Engineer: The target is an ATP-cone domain-containing protein from Clostridiaceae: MKIIKKDGRIQDLEVEKIKNSIWGASKDSNTIINESDLKILTNRVIKIVTEIRGRDGITSSYEVQAIIIESLYKDGFKRIANAYLRY

The starting antibody Fv is: VH: QVQLVQSGGGLVQPGGSLRVSCAASGFTLSGYYMDWVRQAPGKGFEWVGRSFRMRLYSTTEYAASVRGRFTISRHTSEDLLYLELNTVKTEDTAVYFCAREFLELDSSGNPLDNFDIWGQGTMVTVSS VL: DIQMTQSPSSVSASVGDRVIITCRASQGISSYLAWYQQKPGRAPRLLIYDASTLYSGVPSRFSGRGSGTEFTLTINSLQPEDFATYYCQQFYKLPFTFGGGTKVEIK

A model of the two together, with the target as the first chain:
Amino acid sequence: MKIIKKDGRIQDLEVEKIKNSIWGASKDSNTIINESDLKILTNRVIKIVTEIRGRDGITSSYEVQAIIIESLYKDGFKRIANAYLRY
Amino acid sequence: QVQLVQSGGGLVQPGGSLRVSCAASGFTLSGYYMDWVRQAPGKGFEWVGRSFRMRLYSTTEYAASVRGRFTISRHTSEDLLYLELNTVKTEDTAVYFCAREFLELDSSGNPLDNFDIWGQGTMVTVSS
Amino acid sequence: DIQMTQSPSSVSASVGDRVIITCRASQGISSYLAWYQQKPGRAPRLLIYDASTLYSGVPSRFSGRGSGTEFTLTINSLQPEDFATYYCQQFYKLPFTFGGGTKVEIK
């Protein structure tokens, strides 16, 4: 899976980068997120983009961000979602 | 405890309609793929369909044997999953299970689509 | 559609026996196979996913192996609670399909 960054660069989609961005938003919102919830949120993003684009497809940073934000709201992490929106 | 609790079902005549329900307990359905799987008396399993619903992406997929006759939907609360069986046939007689797809990846980062939580099953009998 | 063929259809065994159940796919499915246990009147229970990974809370006497088209479930030392019907399921592509089941009965 490839990802188009906001500046137009194309990179490999890395599961750890998604995880770290959610964890960073958790810290920015001063909200604790446990490892189990972080794993669920991260793996959900991968599952959704894989269904939309296929395993060898291309997603975008905007698509991934939108999925992360909605997942955070639906799982009850409003403060983390709001911090994530400011990226 | 995480569980799926089913309700509805019963006897229906050929050509009729029936709804079965599946409620999440201990988790929310939002952000999970949810499936319906059926088991005819004394037989194995047949996948019926699946749904996923988020604001930015929604999908519903059906087995060929039920496409156009069955509808999978979710209540506005998103904790209640429905299977609507329309224009039913005698071959639709089965126990209907709802199941949750778990959120795991293989070692290469590919999604796994196994069913980790199952409802208790709901019997649907199509008979004159 | 991918056909899944299980064998044997039934097996009689004693407590402590090793039981081996085979599942064959009509085409390659990589490691995208799960094993379920079902007791009469009950929902299935996930035992093994990704061909060989033990699901949380499942006893270590259960093991899975295989890749491609050939898969096995092994129960190393059959216990009284293991008398049930076992099913394989591929999740390589839709429609998801199941084996016909293997009933494990007490001798």

How does it sit?

Analyst: Every structure and outcome here is computed, and none is measured. Numbering is sequential along each chain. The heavy chain (HC) covers a mostly helical face: CDR-H3 runs along target Lys39 to Thr50, and CDR-H2 reaches target Ile48, Ile52 and Glu70. The light chain (LC) rests Tyr32 against target Arg55, in a loop.

Engineer: The first step is HC p.Asp113Leu. This CDR-H3 aspartate forms a salt bridge with target Lys47 but lies near the like-charged target Glu51.

Analyst: The swap is predicted to be very harmful, leaving no reliable binding pose. Leucine probably removes the salt bridge without supplying enough in return.

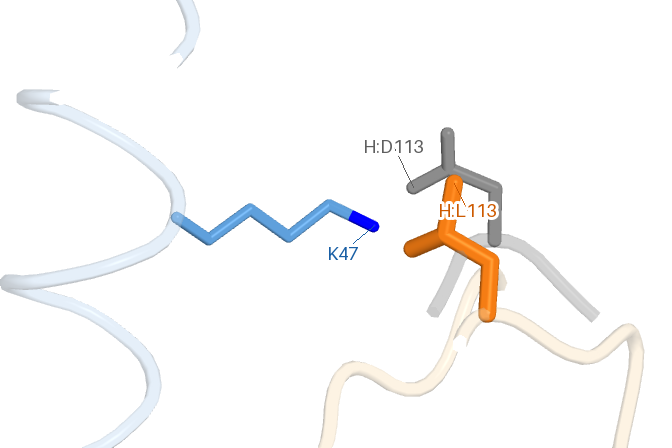
HC p.Asp113Leu overlaid on the earlier pose near target Lys47, with the old side chain gray, the new one orange and target residues blue. Here and below, any dashes link polar atoms that lie close in one sampled model; some don't hold up in repeat predictions, and the text doesn't count them.

Engineer: What about HC p.Tyr32Lys, in CDR-H1? The tyrosine only grazes target Ile40 and Arg44.

Analyst: It is predicted to be severely harmful, and the complex becomes uncertain. A positive charge near target Arg44 may be unwelcome, or the ring may support its own loop.

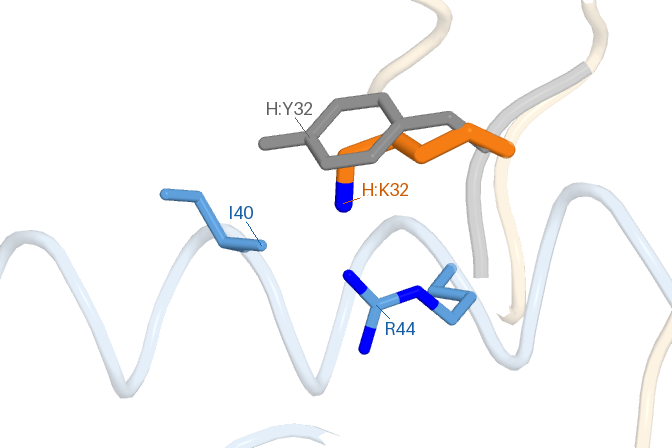
HC p.Tyr32Lys overlaid on the earlier pose near target Ile40 and Arg44.

Engineer: In CDR-H2, HC p.Arg50Phe replaces an arginine that pairs with target Glu51, close to the positive target Lys47.

Analyst: The prediction is strongly harmful, with no dependable placement. Phenylalanine cannot pair with the glutamate, which likely matters more than relieving repulsion from the lysine.

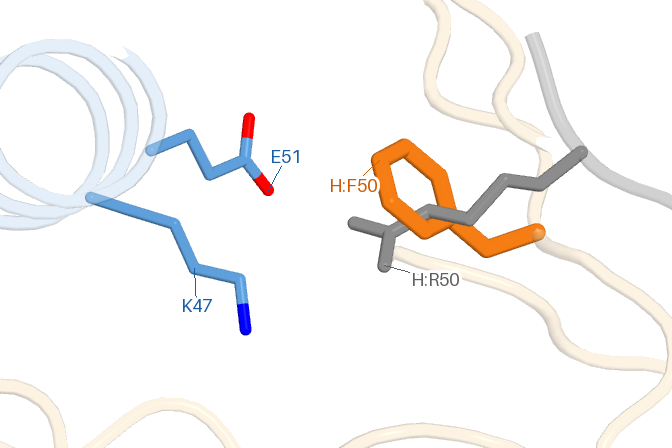
HC p.Arg50Phe beside target Lys47 and Glu51.

Engineer: Next is HC p.Ser30Thr/p.Glu101Gly/p.Leu103Phe/p.Pro111Phe. Ser30 touches target Lys74, and Glu101 pairs with target Lys47. Leu103 lies against target Arg44 and hydrogen-bonds through its backbone to target Asn43, while Pro111 covers target Lys47 and Thr50.

Analyst: Together they are predicted to be very harmful, and no convincing complex emerges. Losing the Glu101 salt bridge is one possible cause, but no swap is isolated.

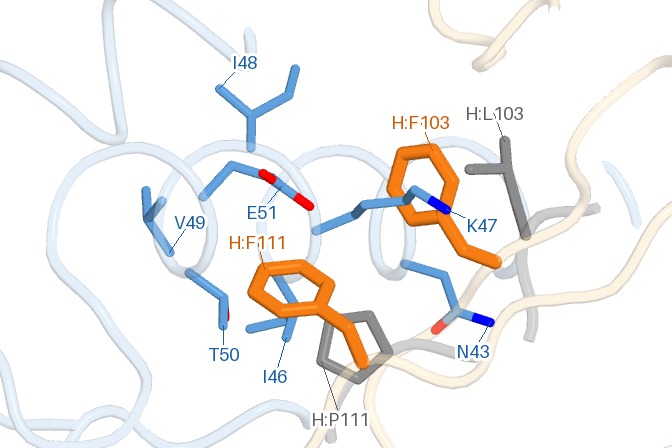
HC p.Leu103Phe/p.Pro111Phe overlaid on the earlier pose near target Asn43, Ile46, Lys47 and Thr50.

Engineer: Those phenylalanines also appear in HC p.Tyr32Glu/p.Met54Phe/p.Leu103Phe/p.Pro111Phe. Tyr32 skims target Ile40 and Arg44, and Met54 lies against target Glu70 and Ser71.

Analyst: This set is predicted to be harmless, with no gain, so the starting design stays. The pose shifts: HC Phe54 meets target Asp37, Ile40 and Asp75, HC Phe103 meets target Asn43, Ile46 and Lys47, and HC Phe111 meets target Thr50 and Arg55. HC Glu32 has no lasting contact. HC Arg55 gains a salt bridge to target Asp37, while HC Phe52 leaves target Ile48. Gains and losses seem to cancel.

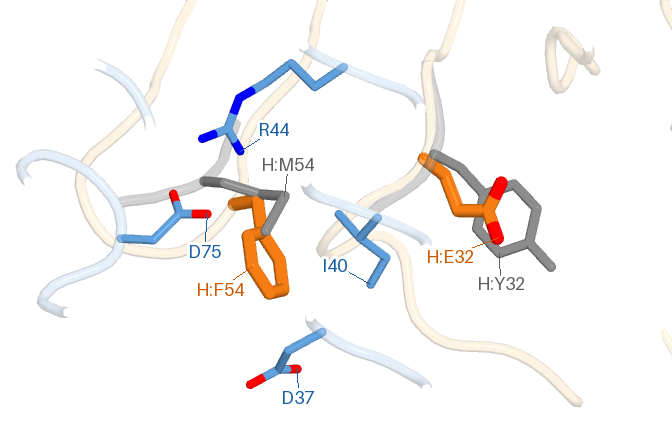
HC p.Tyr32Glu/p.Met54Phe near target Asp37, Ile40, Arg44 and Asp75, with the old binder overlaid on the new pose.

Engineer: And LC p.Tyr92Gln? That CDR-L3 tyrosine has no consistent contact with the target.

Analyst: It is predicted to be helpful, and this design becomes the current lead. The glutamine makes no consistent contact either. HC Asn110 now touches target Arg55, while HC Met54 leaves target Ser71 and HC Tyr57 leaves target Ile48. These changes don't clearly explain the gain.

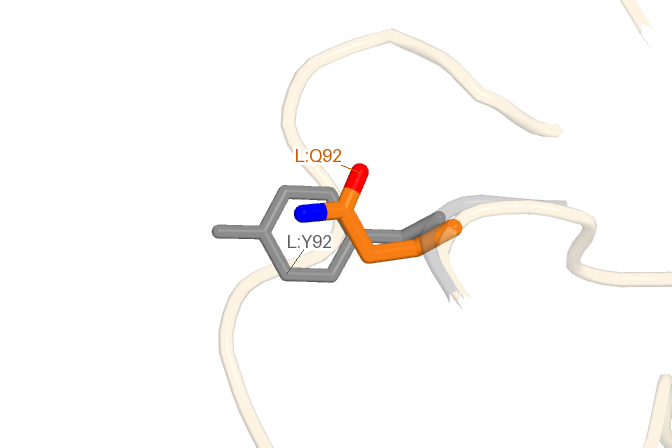
LC p.Tyr92Gln, with no target residue close enough to draw.

Engineer: On that lead comes HC p.Thr28Ser/p.Tyr33Asn/p.Arg50His/p.Leu103Tyr. Thr28 brushes target Lys74 and Asp75, Tyr33 covers target Lys47 and Glu51, Arg50 pairs with that glutamate, and Leu103 contacts target Asn43, Arg44 and Lys47.

Analyst: The combination is predicted to be highly harmful, with no trustworthy pose. Target Glu51 would lose both an aromatic neighbor and a reliably positive partner, a plausible though unseparated cause.

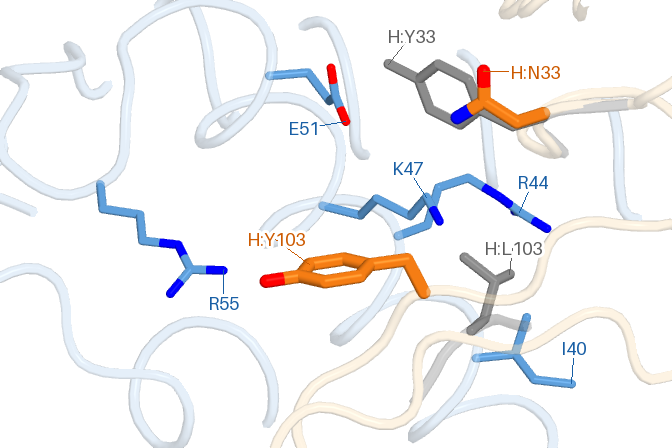
HC p.Tyr33Asn/p.Leu103Tyr overlaid on the earlier pose near target Ile40, Arg44, Lys47 and Glu51.

Engineer: How does HC p.Leu56Met fare? In the current lead, this CDR-H2 leucine touches target Glu63 and Ile67.

Analyst: It is predicted to be harmless but no improvement, so it isn't kept. Methionine settles against target Ala66 and Ile67, suggesting that either hydrophobic side chain serves.

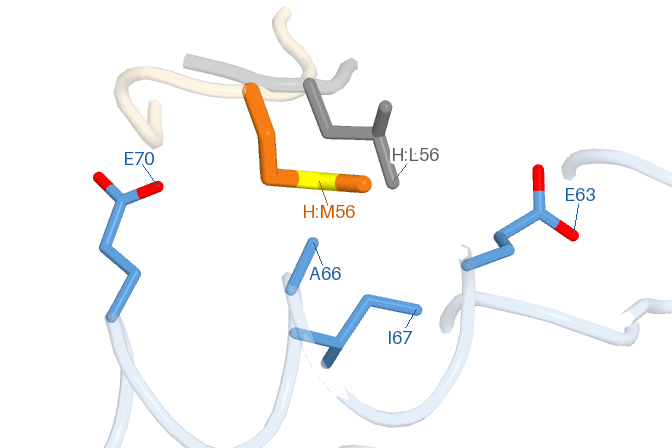
HC p.Leu56Met beside target Glu63, Ala66, Ile67 and Glu70.

Engineer: Now take HC p.Met54Gln/p.Asn110Ser/p.Asn114Ala with LC p.Gln92Tyr. Met54 nestles against target Ile48, Ile67 and Glu70, and Asn110 touches target Arg55. The other two make no stable contact.

Analyst: This step is predicted to be very harmful, and the binder's placement becomes unreliable. It puts a polar amide beside target isoleucines and undoes the earlier LC swap; either could contribute.

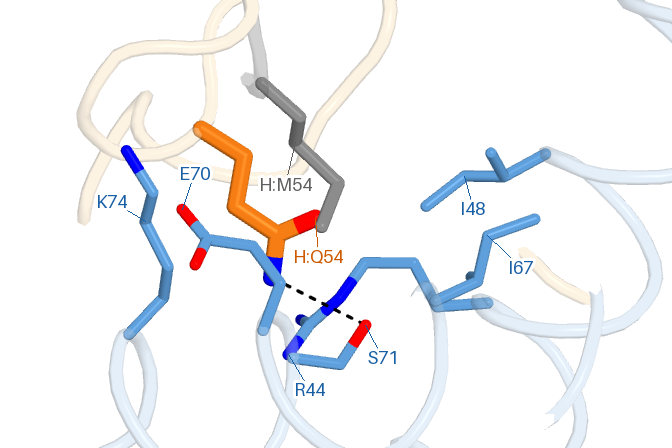
HC p.Met54Gln near target Ile48, Ile67, Glu70 and Ser71.

Engineer: Then comes HC p.Tyr33Asn/p.Tyr57Asp/p.Phe102Trp with LC p.Tyr32Lys. HC Tyr33 covers target Lys47 and Glu51, Tyr57 meets target Ile52, and Phe102 grazes target Lys47. LC Tyr32 lies against target Arg55 and hydrogen-bonds to it.

Analyst: Their joint effect is predicted to be severely harmful, with no credible pose. Aromatic contacts give way to an acid near target Glu51 and a lysine near target Arg55, so repulsion may add to lost packing.

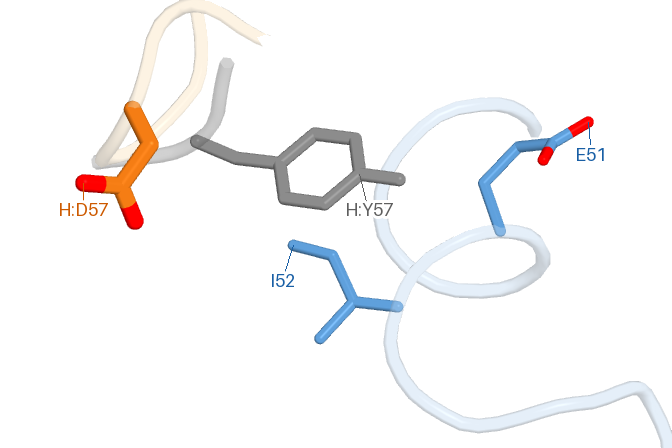
HC p.Tyr57Asp overlaid on the earlier pose near target Glu51 and Ile52.

Engineer: What happens with HC p.Gly31Trp? This CDR-H1 glycine offers only a backbone hydrogen bond to target Arg44.

Analyst: The tryptophan is predicted to be helpful and joins the current lead. It keeps that bond and spreads over target Asp37, Ile40, Asp75 and Phe77, probably filling surface that glycine leaves bare. HC Phe52 gains contact with target Arg44 and Lys74, and HC Ser30 gains a backbone bond to that lysine, though HC Arg55 loses its bond to target Glu70.

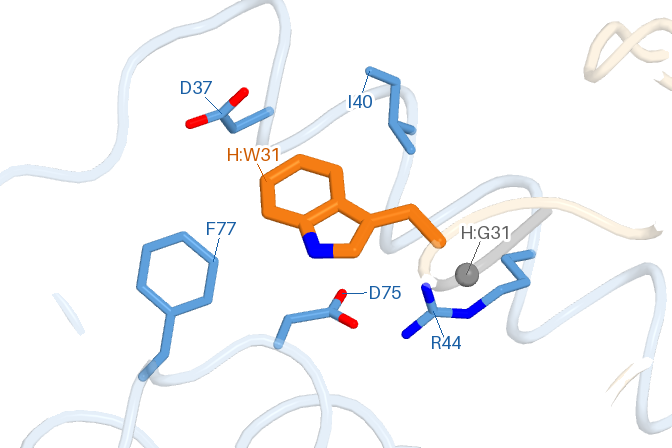
HC p.Gly31Trp among target Asp37, Ile40, Arg44, Asp75 and Phe77, with the old binder overlaid on the new pose.

Engineer: Next is HC p.Asp113Gln. The aspartate now pairs with both target Lys47 and Arg55, still near target Glu51.

Analyst: Glutamine is predicted to be very harmful, leaving the pose unresolved. As with leucine, the charge pairing goes, and a neutral amide apparently cannot compensate.

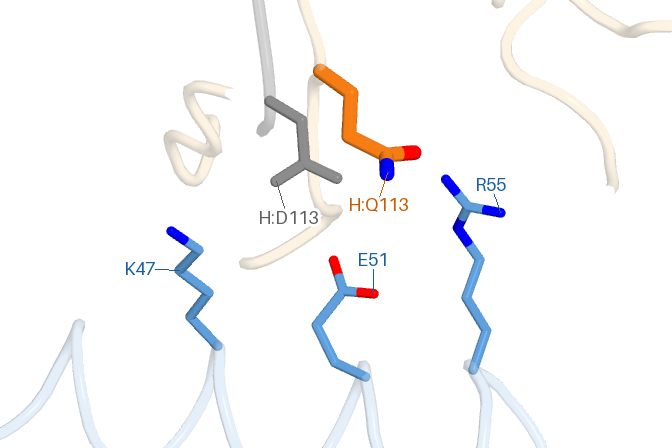
HC p.Asp113Gln beside target Lys47, Glu51 and Arg55.

Engineer: And HC p.Asn110Pro, where the CDR-H3 asparagine now just brushes target Arg55?

Analyst: The prediction is strongly harmful, with no firm placement. So light a contact hardly explains that. Proline restricts the backbone, and a second one beside HC Pro111 may distort the loop.

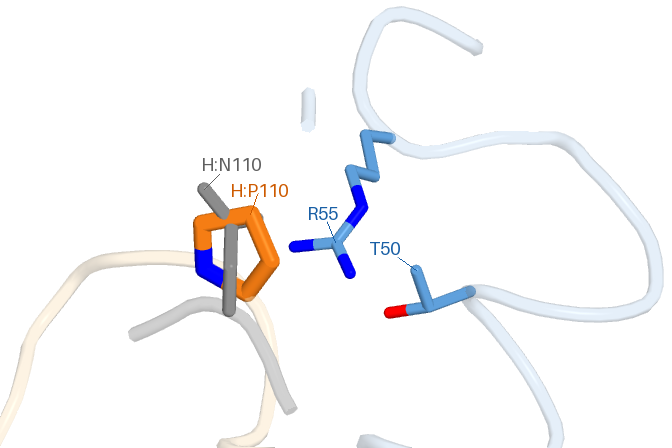
HC p.Asn110Pro near target Thr50 and Arg55.

Engineer: HC p.Leu105Gly changes a CDR-H3 leucine that sits against target Val15, Asn43 and Ile46.

Analyst: That is predicted to be very harmful. Glycine only skims target Asn43, and HC Leu103 loses touch with target Ile40, although HC Trp31 gains a hydrogen bond to target Asp75. Uncovering the hydrophobic patch is the likely cost.

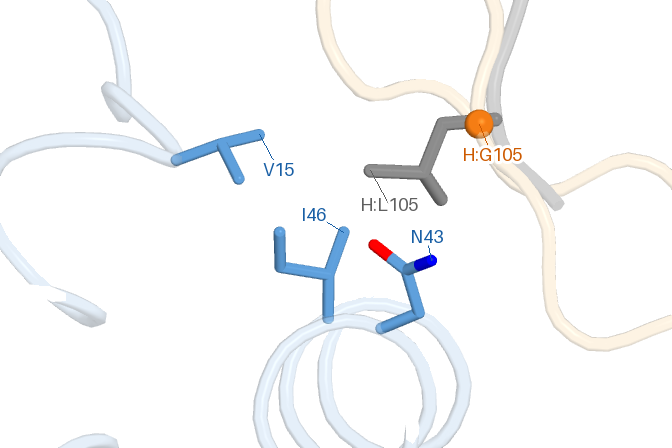
HC p.Leu105Gly beside target Val15, Asn43 and Ile46.

Engineer: Consider HC p.Arg50Lys/p.Tyr57Met/p.Leu105Ile/p.Asn110Ser. Arg50 pairs with target Glu51, Tyr57 covers target Ile48 and Ile52, Leu105 fills that same patch, and Asn110 grazes target Arg55.

Analyst: The set is predicted to be harmful, though less drastically. HC Lys50 keeps the salt bridge, and HC Ile105 and Ser110 keep their predecessors' contacts. HC Met57, however, only brushes target Ile48. That lost packing is a suspect, but it isn't isolated.

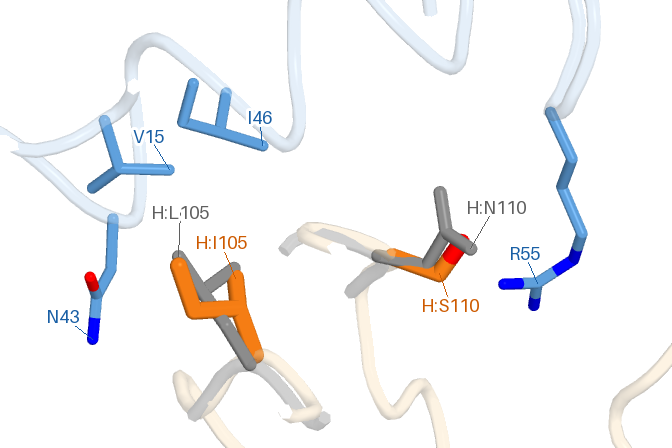
HC p.Leu105Ile/p.Asn110Ser near target Val15, Asn43, Ile46 and Arg55.

Engineer: What of HC p.Arg53Asp/p.Asp113Trp/p.Asn114Leu with LC p.Phe91Tyr? Arg53 and Phe91 make backbone hydrogen bonds to target Lys74 and Arg55, respectively. Asp113 pairs with target Lys47 and Arg55, and Asn114 has no regular contact.

Analyst: The group is predicted to be helpful, and all four swaps enter the current lead. HC Trp113 lies across target Lys47, Thr50, Glu51 and Arg55 and hydrogen-bonds to the glutamate. Both backbone bonds persist, HC Leu112 adds one to target Lys47, and HC Leu114 still makes no steady contact. A broad ring with a hydrogen-bond donor may repay the lost salt bridges where leucine and glutamine cannot. HC Asp53 may also suit the nearby lysine, so no single swap gets the credit.

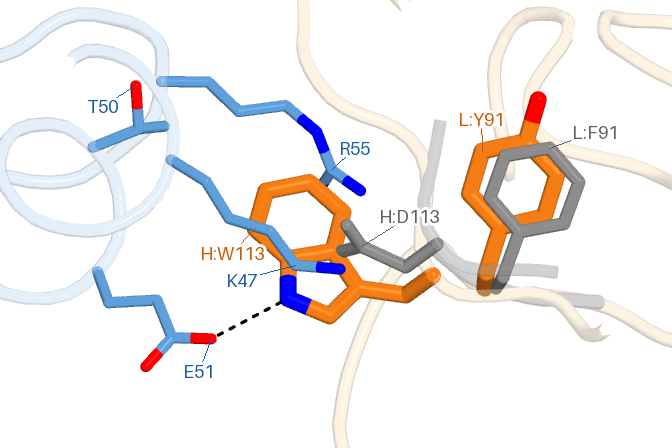
HC p.Asp113Trp and LC p.Phe91Tyr near target Lys47, Thr50, Glu51 and Arg55.

Engineer: HC p.Glu104Tyr replaces the CDR-H3 glutamate that forms a salt bridge with target Lys39.

Analyst: Here the swap is predicted to be severely harmful, and no dependable pose remains. The charge pair probably anchors this part of the loop in a way tyrosine cannot.

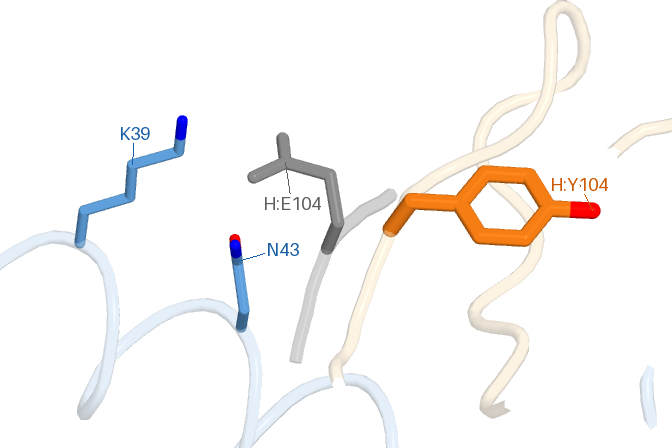
HC p.Glu104Tyr overlaid on the earlier pose near target Lys39 and Asn43.

Engineer: And HC p.Tyr32Asn? The tyrosine now only grazes target Ile40.

Analyst: It is predicted to be plainly harmful. Asparagine makes no lasting contact, and neighboring HC Trp31 trades target Asp37 and Ile40 for Arg44, Glu70 and Ser71. HC Ser30 loses its bond to target Lys74. The tyrosine may help position this loop, although glutamate is tolerated in the earlier, shifted pose.

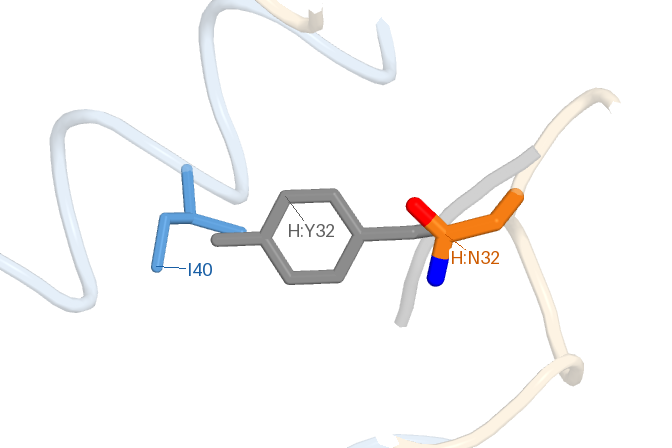
HC p.Tyr32Asn near target Ile40.

Engineer: Which design comes out best overall?

Analyst: The one carrying HC p.Gly31Trp/p.Arg53Asp/p.Asp113Trp/p.Asn114Leu and LC p.Phe91Tyr/p.Tyr92Gln. It is predicted to be far better than the start, with a confidently modelled interface in which LC Gln92 now hydrogen-bonds to target Arg55.

Its sequence is: VH: QVQLVQSGGGLVQPGGSLRVSCAASGFTLSWYYMDWVRQAPGKGFEWVGRSFDMRLYSTTEYAASVRGRFTISRHTSEDLLYLELNTVKTEDTAVYFCAREFLELDSSGNPLWLFDIWGQGTMVTVSS VL: DIQMTQSPSSVSASVGDRVIITCRASQGISSYLAWYQQKPGRAPRLLIYDASTLYSGVPSRFSGRGSGTEFTLTINSLQPEDFATYYCQQYQKLPFTFGGGTKVEIK

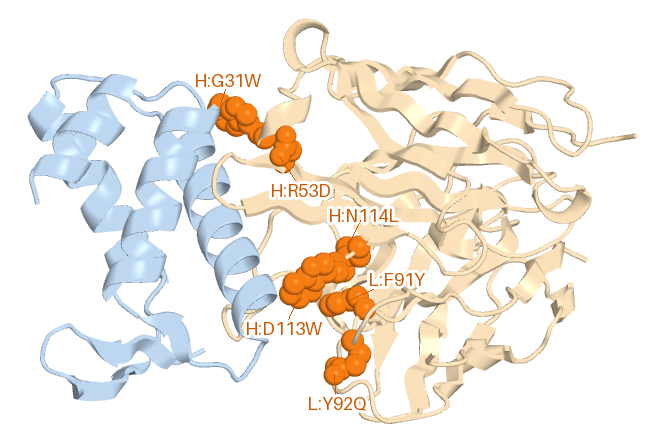
The final complex, with the target pale blue, the binder pale orange and side chains that differ from the start as orange spheres.

Engineer: So what does this target want from a binder?

Analyst: The predictions favor broad packing held in place by charge pairs. That means tryptophan at HC 31 over target Ile40 and Phe77, a hydrophobic side chain at HC 105 against target Val15 and Ile46, a positive residue at HC 50 for target Glu51, and an acid at HC 104 for target Lys39. Around target Lys47 and Arg55, they favor aspartate at HC 113 or, with its accompanying swaps, tryptophan, plus glutamine at LC 92.

On weaker evidence from grouped swaps, they favor keeping HC Glu101, a hydrophobic HC 54, and tyrosines at HC 33, HC 57 and LC 32. They disfavor removing a salt bridge without compensating contacts, stripping the side chain from HC 105, proline at HC 110, and lysine or asparagine at HC 32, where even a lightly touching residue appears to matter.